Designing a minibinder against an Enterococcus faecium death-on-curing toxin

The target is a type II toxin-antitoxin system death-on-curing family toxin from Enterococcus faecium.

Target sequence: MRYLSTKEIIKINAKVILRHSPGEMIGVKDANALDMAVKQPSQAVFNQELYPEVYEKAAILAINLAKKHPFHNGNKRTALVAMLLFLQWIVGNSGLELVDWFFIYFSLHNIYYTK

Starting binder sequence: MSKKEDKKEERKQFKKDLKDFMKWLIKVAKKVLKKVKKMKKKGASEEDFKKFYKKSVKSAKKQIEKMPFSPSFKKLAKALVLFMLFVIITPNDD

Computed backbone of the complex, before any changes:
Amino acid sequence: MRYLSTKEIIKINAKVILRHSPGEMIGVKDANALDMAVKQPSQAVFNQELYPEVYEKAAILAINLAKKHPFHNGNKRTALVAMLLFLQWIVGNSGLELVDWFFIYFSLHNIYYTK
Amino acid sequence: MSKKEDKKEERKQFKKDLKDFMKWLIKVAKKVLKKVKKMKKKGASEEDFKKFYKKSVKSAKKQIEKMPFSPSFKKLAKALVLFMLFVIITPNDD
Repeated sequence: MRYLSTKEIIKINAKVILRHSPGEMIGVKDANALDMAVKQPSQAVFNQELYPEVYEKAAILAINLAKKHPFHNGNKRTALVAMLLFLQWIVGNSGLELVDWFFIYFSLHNIYYTK
Repeated sequence: MSKKEDKKEERKQFKKDLKDFMKWLIKVAKKVLKKVKKMKKKGASEEDFKKFYKKSVKSAKKQIEKMPFSPSFKKLAKALVLFMLFVIITPNDD
């Protein structure tokens, strides 16, 4: 099972800001929140994983990134890209383009209206 | 078929499946958002939102399993649903 590192997610945040909101502050606001989010997919209790399915692992990573706001900006977009990269064997080369389309589409329907 | 043409066809099918799934997900998201707004007006508790999230995810997963998508795409669809419904249903950090 391949997990994303803290460094990989920081790189994602930088790419997301440069692509979608250039000029906004890039980088980590809360290092502890980021560390916790990165470790959540591999959490286990009594030698049993809390998130055994790959799609569950990908989703909980994204949920914690979006909820805990570890970055100054772009937390929801970073979360979505990280989830798709975690599942990259499905999405292939289309990851960032799909994030663009997904975010724009949901914004037009006021689904991502909250900060 | 060449390897290059196979990859191009896989990308076309993936984009088509994603468009079909996104249309359905928007319908689900709108219905869920309407319910969330009603729950907020009634002063629903954090536990009520957690229960609604779990119920909504369970229902959506059941529907995804019946859809004409590959097993791999269904895993992506389930991850998207878990994330999107969480964003819509759970209150912000405050």

Every structure and binding outcome here comes from computational prediction, and none has been measured.

Round 1. The binder's P91 sits in a loop and makes no lasting contact with the target. What does P91→G do? Prediction: It is expected to enhance affinity, and the variant becomes the best design so far. G91 makes no lasting contact either, but the binder's M22 now meets target Y105, and its V87 meets target K76. Replacing rigid proline with flexible glycine may let the neighboring helix settle against the target.

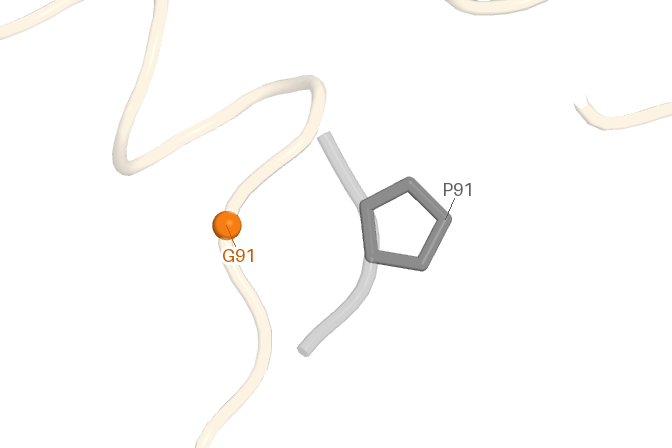
P91→G, with the old binder laid onto the new pose, the old residue gray and the new one orange; target residues, blue in close-ups, are too distant to appear. The close-ups each come from a single predicted structure, whose polar contacts are dashed; the text goes by what most predictions agree on, which may be fewer bonds.

Round 2. In the binder's third helix, M84 rests against target F102 and F106. How does M84→F fare among these aromatics? Prediction: The variant is far inferior by the score. The binder shifts, F84 lies against target L80 instead, and binder M22 loses target F102 and Y105. A salt bridge from binder K15 to target E97 also breaks. A rigid ring probably cannot fit where flexible methionine does.

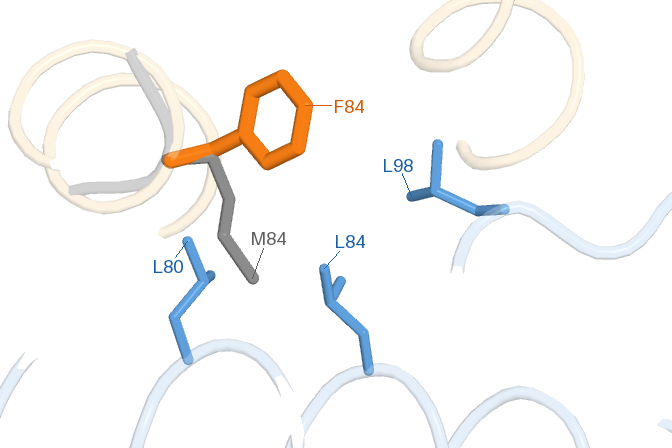
M84→F near target L80, L84 and L98, with the old binder laid onto the new pose.

Round 3. K40, in the binder's first helix, has no stable contact with the target. Does K40→R matter? Prediction: Affinity is expected to stay about the same, and K40 is retained. Arginine keeps the positive charge and likewise finds no partner. The salt bridge from binder K15 to target E97 disappears, which suggests that it contributes little.

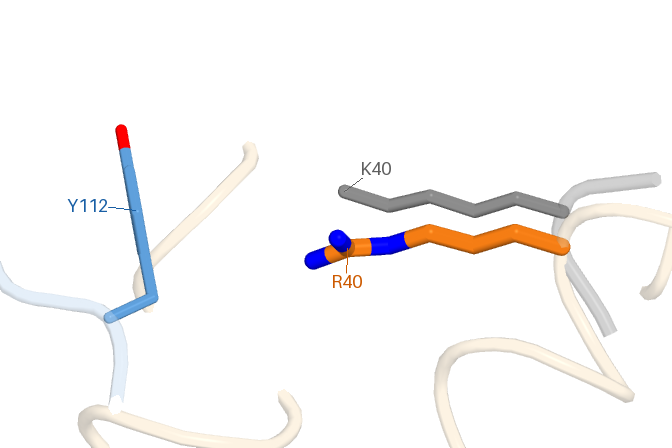
K40→R, shown with target Y112.

Round 4. The binder's F86, in the third helix, lies against target I63 and K67. What follows from F86→V? Prediction: A large reduction in affinity is expected. V86 still touches I63 but no longer reaches K67, and binder M84 loses target F102. Valine is hydrophobic too, but it seems too short to cover the surface that the ring spans.

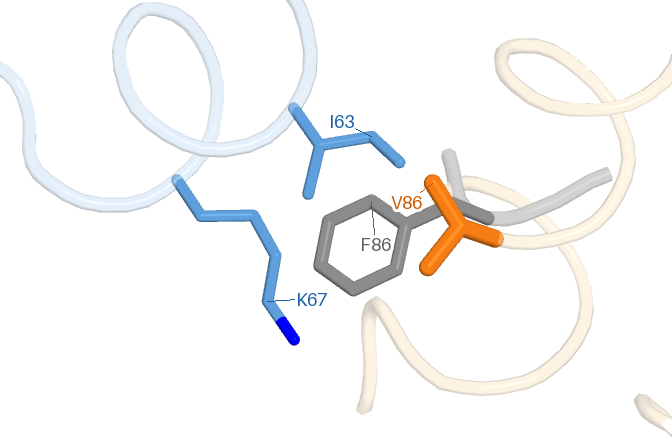
F86→V beside target I63 and K67.

Round 5. In the best design so far, L25 of the binder's first helix holds no consistent contact with the target. What is the effect of L25→V? Prediction: By the score, the variant is inferior. V25 has no consistent contact either, and binder V87 loses target K76. The contacts offer little explanation, though valine's weaker preference for helices could play a part.

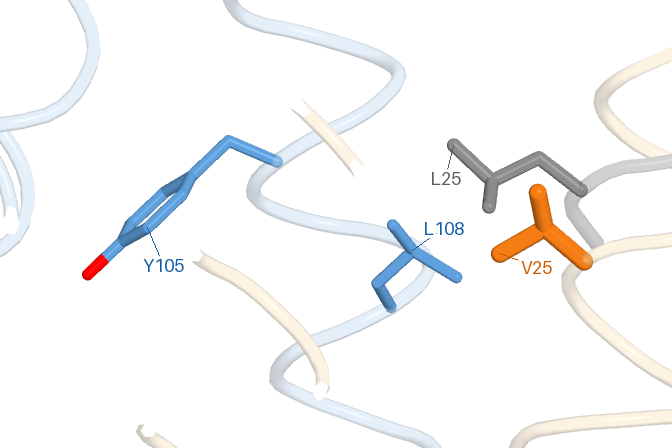
L25→V, shown with target Y105 and L108.

Round 6. The binder's I26, in the first helix, touches target Y105, while its V87, in the third, touches target K76. What happens with I26→Y and V87→D together? Prediction: The pair is expected to reduce affinity. Y26 trades Y105 for target H109 and I111. D87 forms a salt bridge with K76 and, like binder M84, gains target Y112. The new charge pair may not repay the cost of stripping water from aspartate, or tyrosine may be too bulky; the two effects cannot be separated.

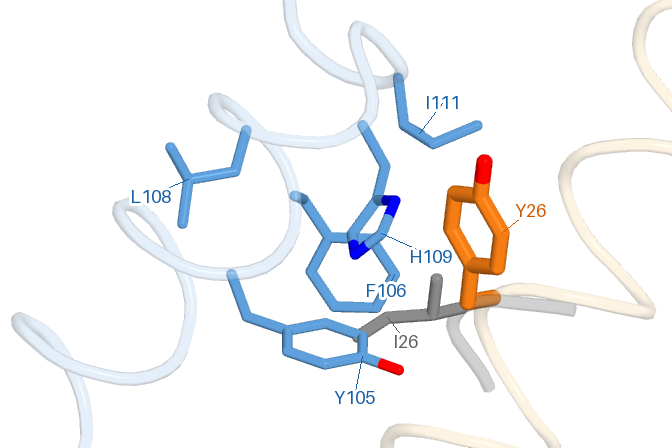
I26→Y among target Y105, F106, H109 and I111.

Round 7. R11, early in the binder's first helix, only grazes target N93. Where does R11→A leave the design? Prediction: The variant is about level by the score and is not adopted. A11 has no lasting target contact, binder S72 picks up target I90, and binder K15 again loses its bridge to target E97. The long, charged side chain at position 11 appears dispensable.

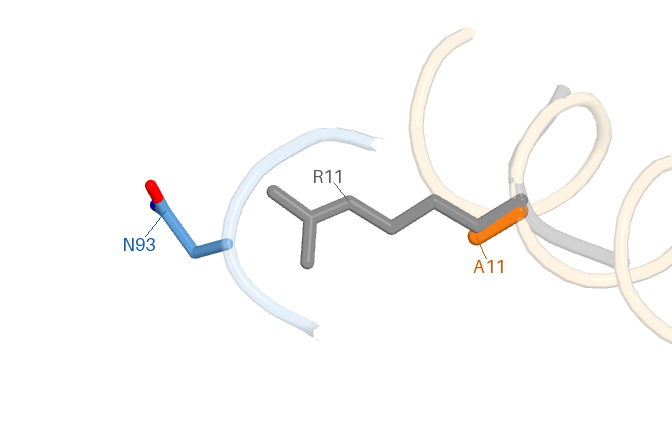
R11→A near target N93.

Round 8. In the binder's third helix, L82 sits against target Y55 and A59. How is L82→F received there? Prediction: It is expected to reduce affinity sharply. F82 touches the same residues, and the changes elsewhere match those of the neutral round 7, so the contacts alone do not explain the drop. The ring may crowd a space that leucine already fills.

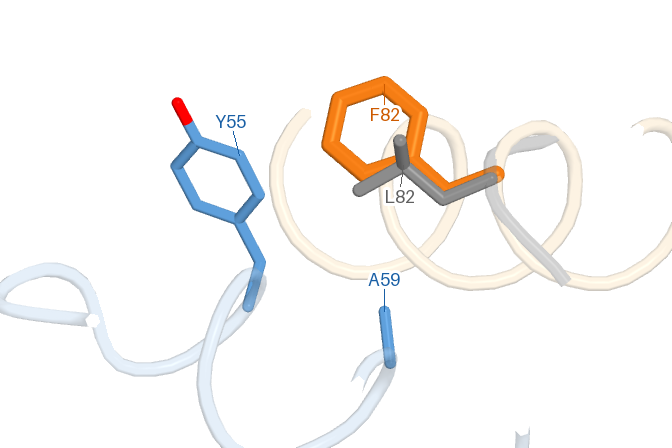
L82→F beside target Y55 and A59.

Round 9. The binder's K75, also in the third helix, leans on target Y55. What comes of K75→R? Prediction: This variant is inferior by the score. R75 only brushes Y55, and binder F14 loses target V91, although binder S72 gains target I90. Since the charge is unchanged, shape is the likelier cause: arginine's broad, flat tip may sit less well here than slender lysine.

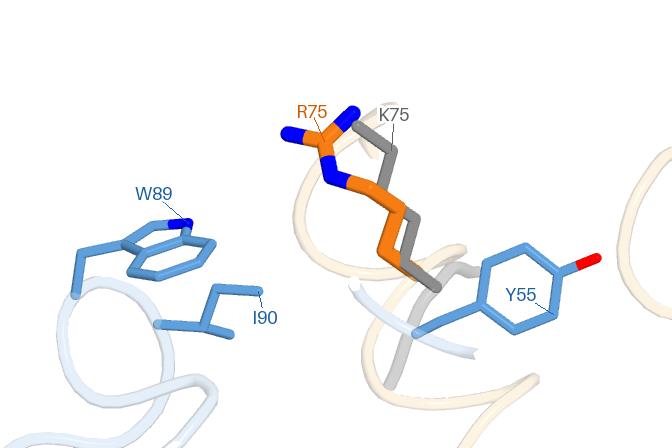
K75→R near target Y55, W89 and I90.

Round 10. The binder's R11 lightly touches target N93, and its V87 rests on target K76. What do R11→P and V87→L do in combination? Prediction: Together they are expected to enhance affinity, and both enter the best design so far. P11 has no stable target contact, L87 keeps K76, and binder S72 gains target I90. Leucine suits a helix better than valine and may fit the hydrocarbon stem of K76 more closely. Neither mutation is tested alone, however, so the credit stays with the pair.

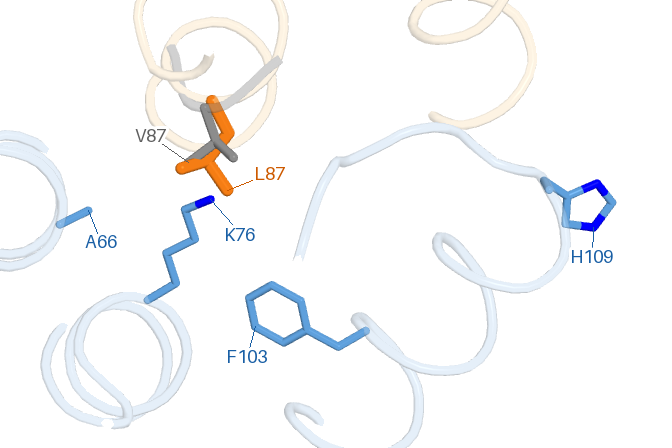
V87→L, shown with target A66, K76, F103 and H109.

Round 11. K19, in the binder's first helix, skims target W101. F83, in the third, nestles among target A62, I63, A66, A79, L80 and M83. What is the result of K19→R with F83→W? Prediction: The variant is far inferior by the score, and no reliable binding arrangement emerges. Tryptophan may be too large for this hydrophobic pocket, although a contribution from R19 cannot be excluded.

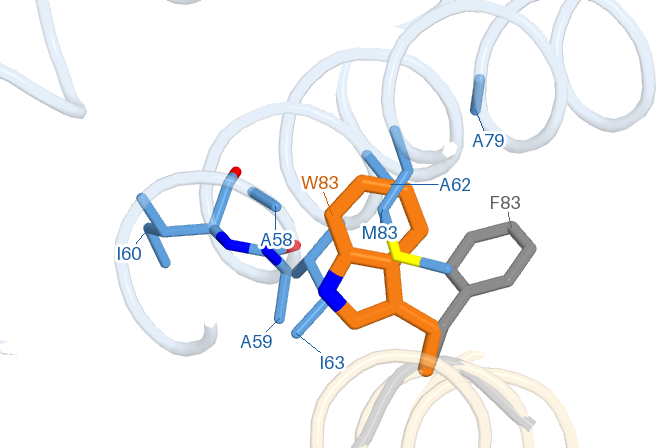
F83→W near target A59, A62, I63, A79 and M83, with the variant laid onto the earlier design's pose.

Round 12. S72, at the start of the binder's third helix, touches target W89 and I90. Does S72→K make a difference? Prediction: Expected affinity is essentially unchanged, so S72 stays. K72 lies against target V91 and hydrogen-bonds to its backbone, while binder L87 gains target Y112. These contacts perhaps only make up for those given up with W89 and I90.

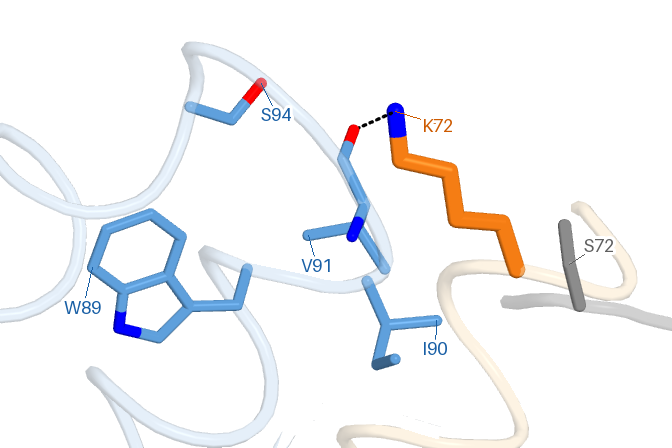
S72→K near target W89, I90, V91 and S94.

Round 13. The binder's F83 occupies the pocket around target A62, I63 and M83, and its neighbor M84 touches target F102 and F106. How does the design respond to F83→Q and M84→A? Prediction: Affinity is expected to be greatly reduced, and the binder cannot be placed with confidence. Glutamine brings a polar amide to a hydrophobic site, and alanine removes most of methionine's reach. Either could be responsible, or both.

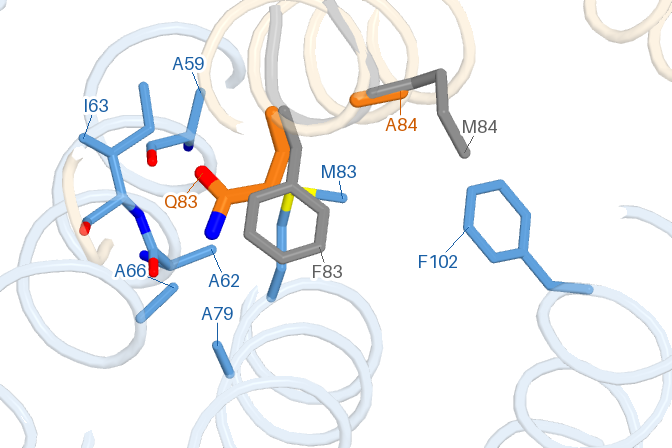
F83→Q and M84→A near target A62, I63, M83 and F102, with the variant laid onto the earlier design's pose.

Round 14. The binder's I26 now contacts target Y105, F106, H109 and I111. What does trimming it with I26→V do? Prediction: The two designs are roughly equal by the score, and I26 remains. V26 lets go of I111 but keeps the rest, so a slightly smaller branched hydrophobic residue seems sufficient.

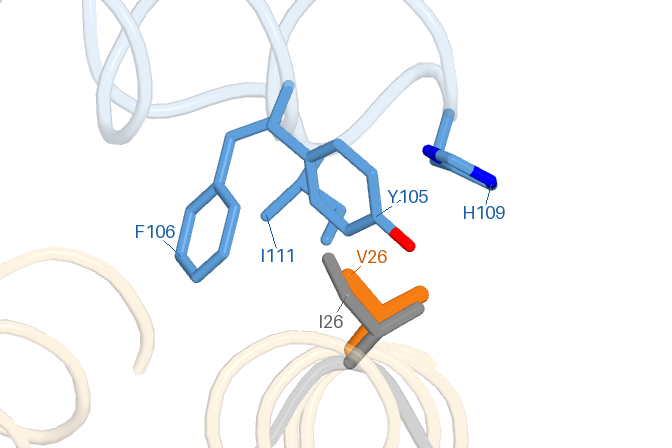
I26→V among target Y105, F106, H109 and I111.

Round 15. Y53, in the binder's second helix, makes only glancing contact with target I63. What should we expect from Y53→F, which removes a hydroxyl group? Prediction: By the score, it is far inferior. F53 has no lasting target contact, while binder K61 gains a hydrogen bond to target Y55. These changes do not account for so large a loss. The hydroxyl may help support the binder's own fold, but that is conjecture.

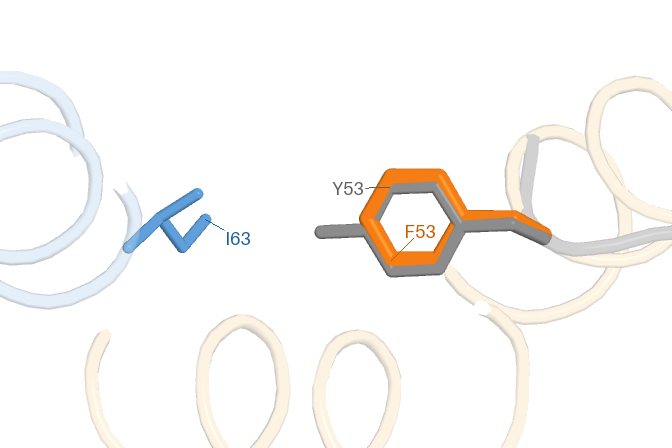
Y53→F near target I63.

Round 16. The binder's F83 sits in its hydrophobic pocket, and F86, a turn along the helix, covers target I63 and K67. What happens when F83→W is paired with F86→L? Prediction: The combination is expected to reduce affinity severely, with no dependable placement of the binder. Shrinking position 86 does not appear to make room for tryptophan. The result echoes round 11, which also has W83, but round 4 suggests that losing the F86 ring could be costly in itself.

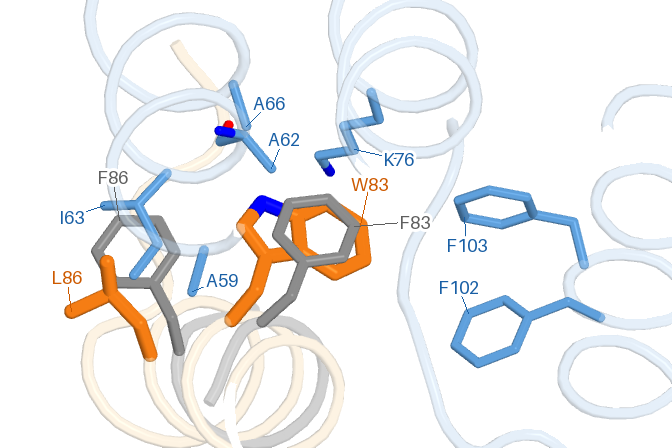
F83→W and F86→L near target A62, I63, A66 and F102, with the variant laid onto the earlier design's pose.

Round 17. F14, in the binder's first helix, lies on target V91 and L98, and K78, in the third, lies on target Y55. How do F14→Y and K78→R fare? Prediction: The resulting design is far inferior by the score. The binder moves, bringing Y14 to target S94 and L96, while R78 stays on Y55. Binder K15 gains a salt bridge to target D100, but binder M22, I26 and S72 lose target F102, Y105 and I90, respectively. The added hydroxyl may be unwelcome on a hydrophobic patch, though R78 could share the blame.

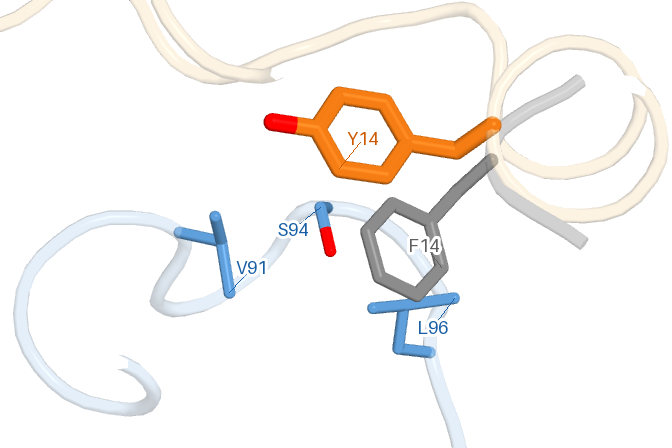
F14→Y near target V91, S94 and L96, with the old binder laid onto the new pose.

Round 18. M22, in the binder's first helix, touches target W101, F102 and F106. What does a charged side chain, M22→K, do here? Prediction: The mutation is expected to enhance affinity and is kept. K22 retains only W101, but binder L25 and I26 now reach that tryptophan too, and binder K75 gains target V54. Lysine can lay its hydrocarbon stem on an aromatic ring while its charge stays in water, which may let the helix reseat around W101.

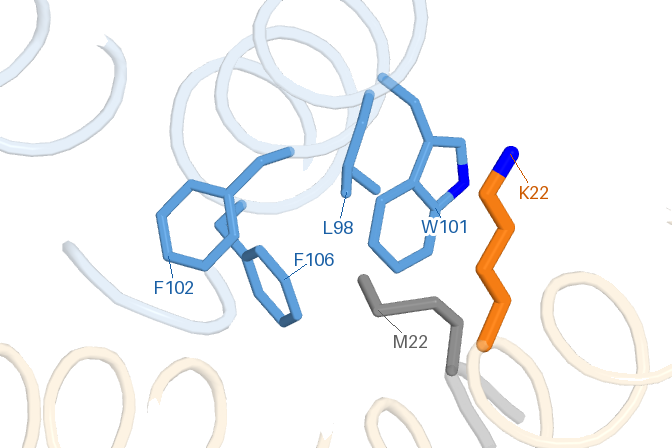
M22→K near target L98, W101, F102 and F106.

The best design overall comes from round 18 and carries R11→P, M22→K, V87→L and P91→G. It is far superior to the start by the score, and its interface is predicted with confidence.

Final binder sequence: MSKKEDKKEEPKQFKKDLKDFKKWLIKVAKKVLKKVKKMKKKGASEEDFKKFYKKSVKSAKKQIEKMPFSPSFKKLAKALVLFMLFLIITGNDD

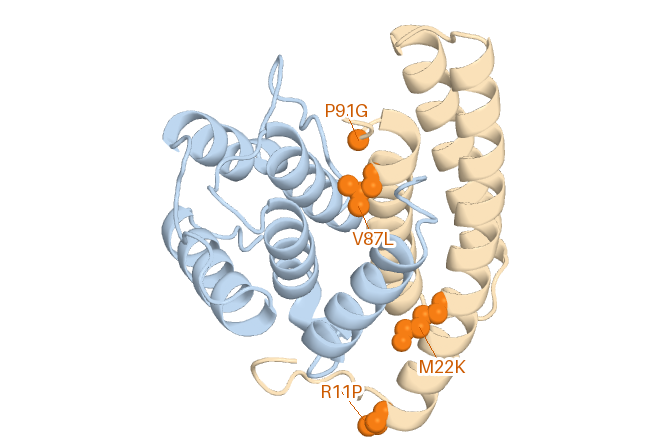
The final complex, with the target pale blue, the binder pale orange and the side chains that differ from the start as orange spheres.

What, then, does this target want? The predictions favor a largely hydrophobic face with closely fitted side chains, centered on the binder's third helix. F83 fills the pocket formed by target A62, I63, A66, A79, L80, M83 and F102. Every variant that replaces it loses a reliable pose, although each also carries a second mutation. Around it, the predictions favor leucine at 82 against target Y55 and A59, flexible methionine at 84 against target F102 and F106, and phenylalanine at 86 across target I63 and K67. Binder L87 meets target K76 and F102, while binder L76, A79 and L80 cover target I90, V91 and M83.

Along the first helix, the modelled interface uses hydrophobic F14 on target I90, V91 and S94, and L18 on target L98. Binder K22, L25 and I26 gather around target W101, with valine also tolerated at 26. Binder K61, K75 and K78 line target V54 and Y55, and lysine is preferred to arginine at 75. Away from the main contacts, the predictions favor tyrosine at 53 and glycine at 91.

They argue against phenylalanine at 53, 82 or 84, valine at 25 or 86 and, less directly, tryptophan or glutamine at 83. They also give little reason to chase new salt bridges or hydrogen bonds, since the variants that add them are no better by the score.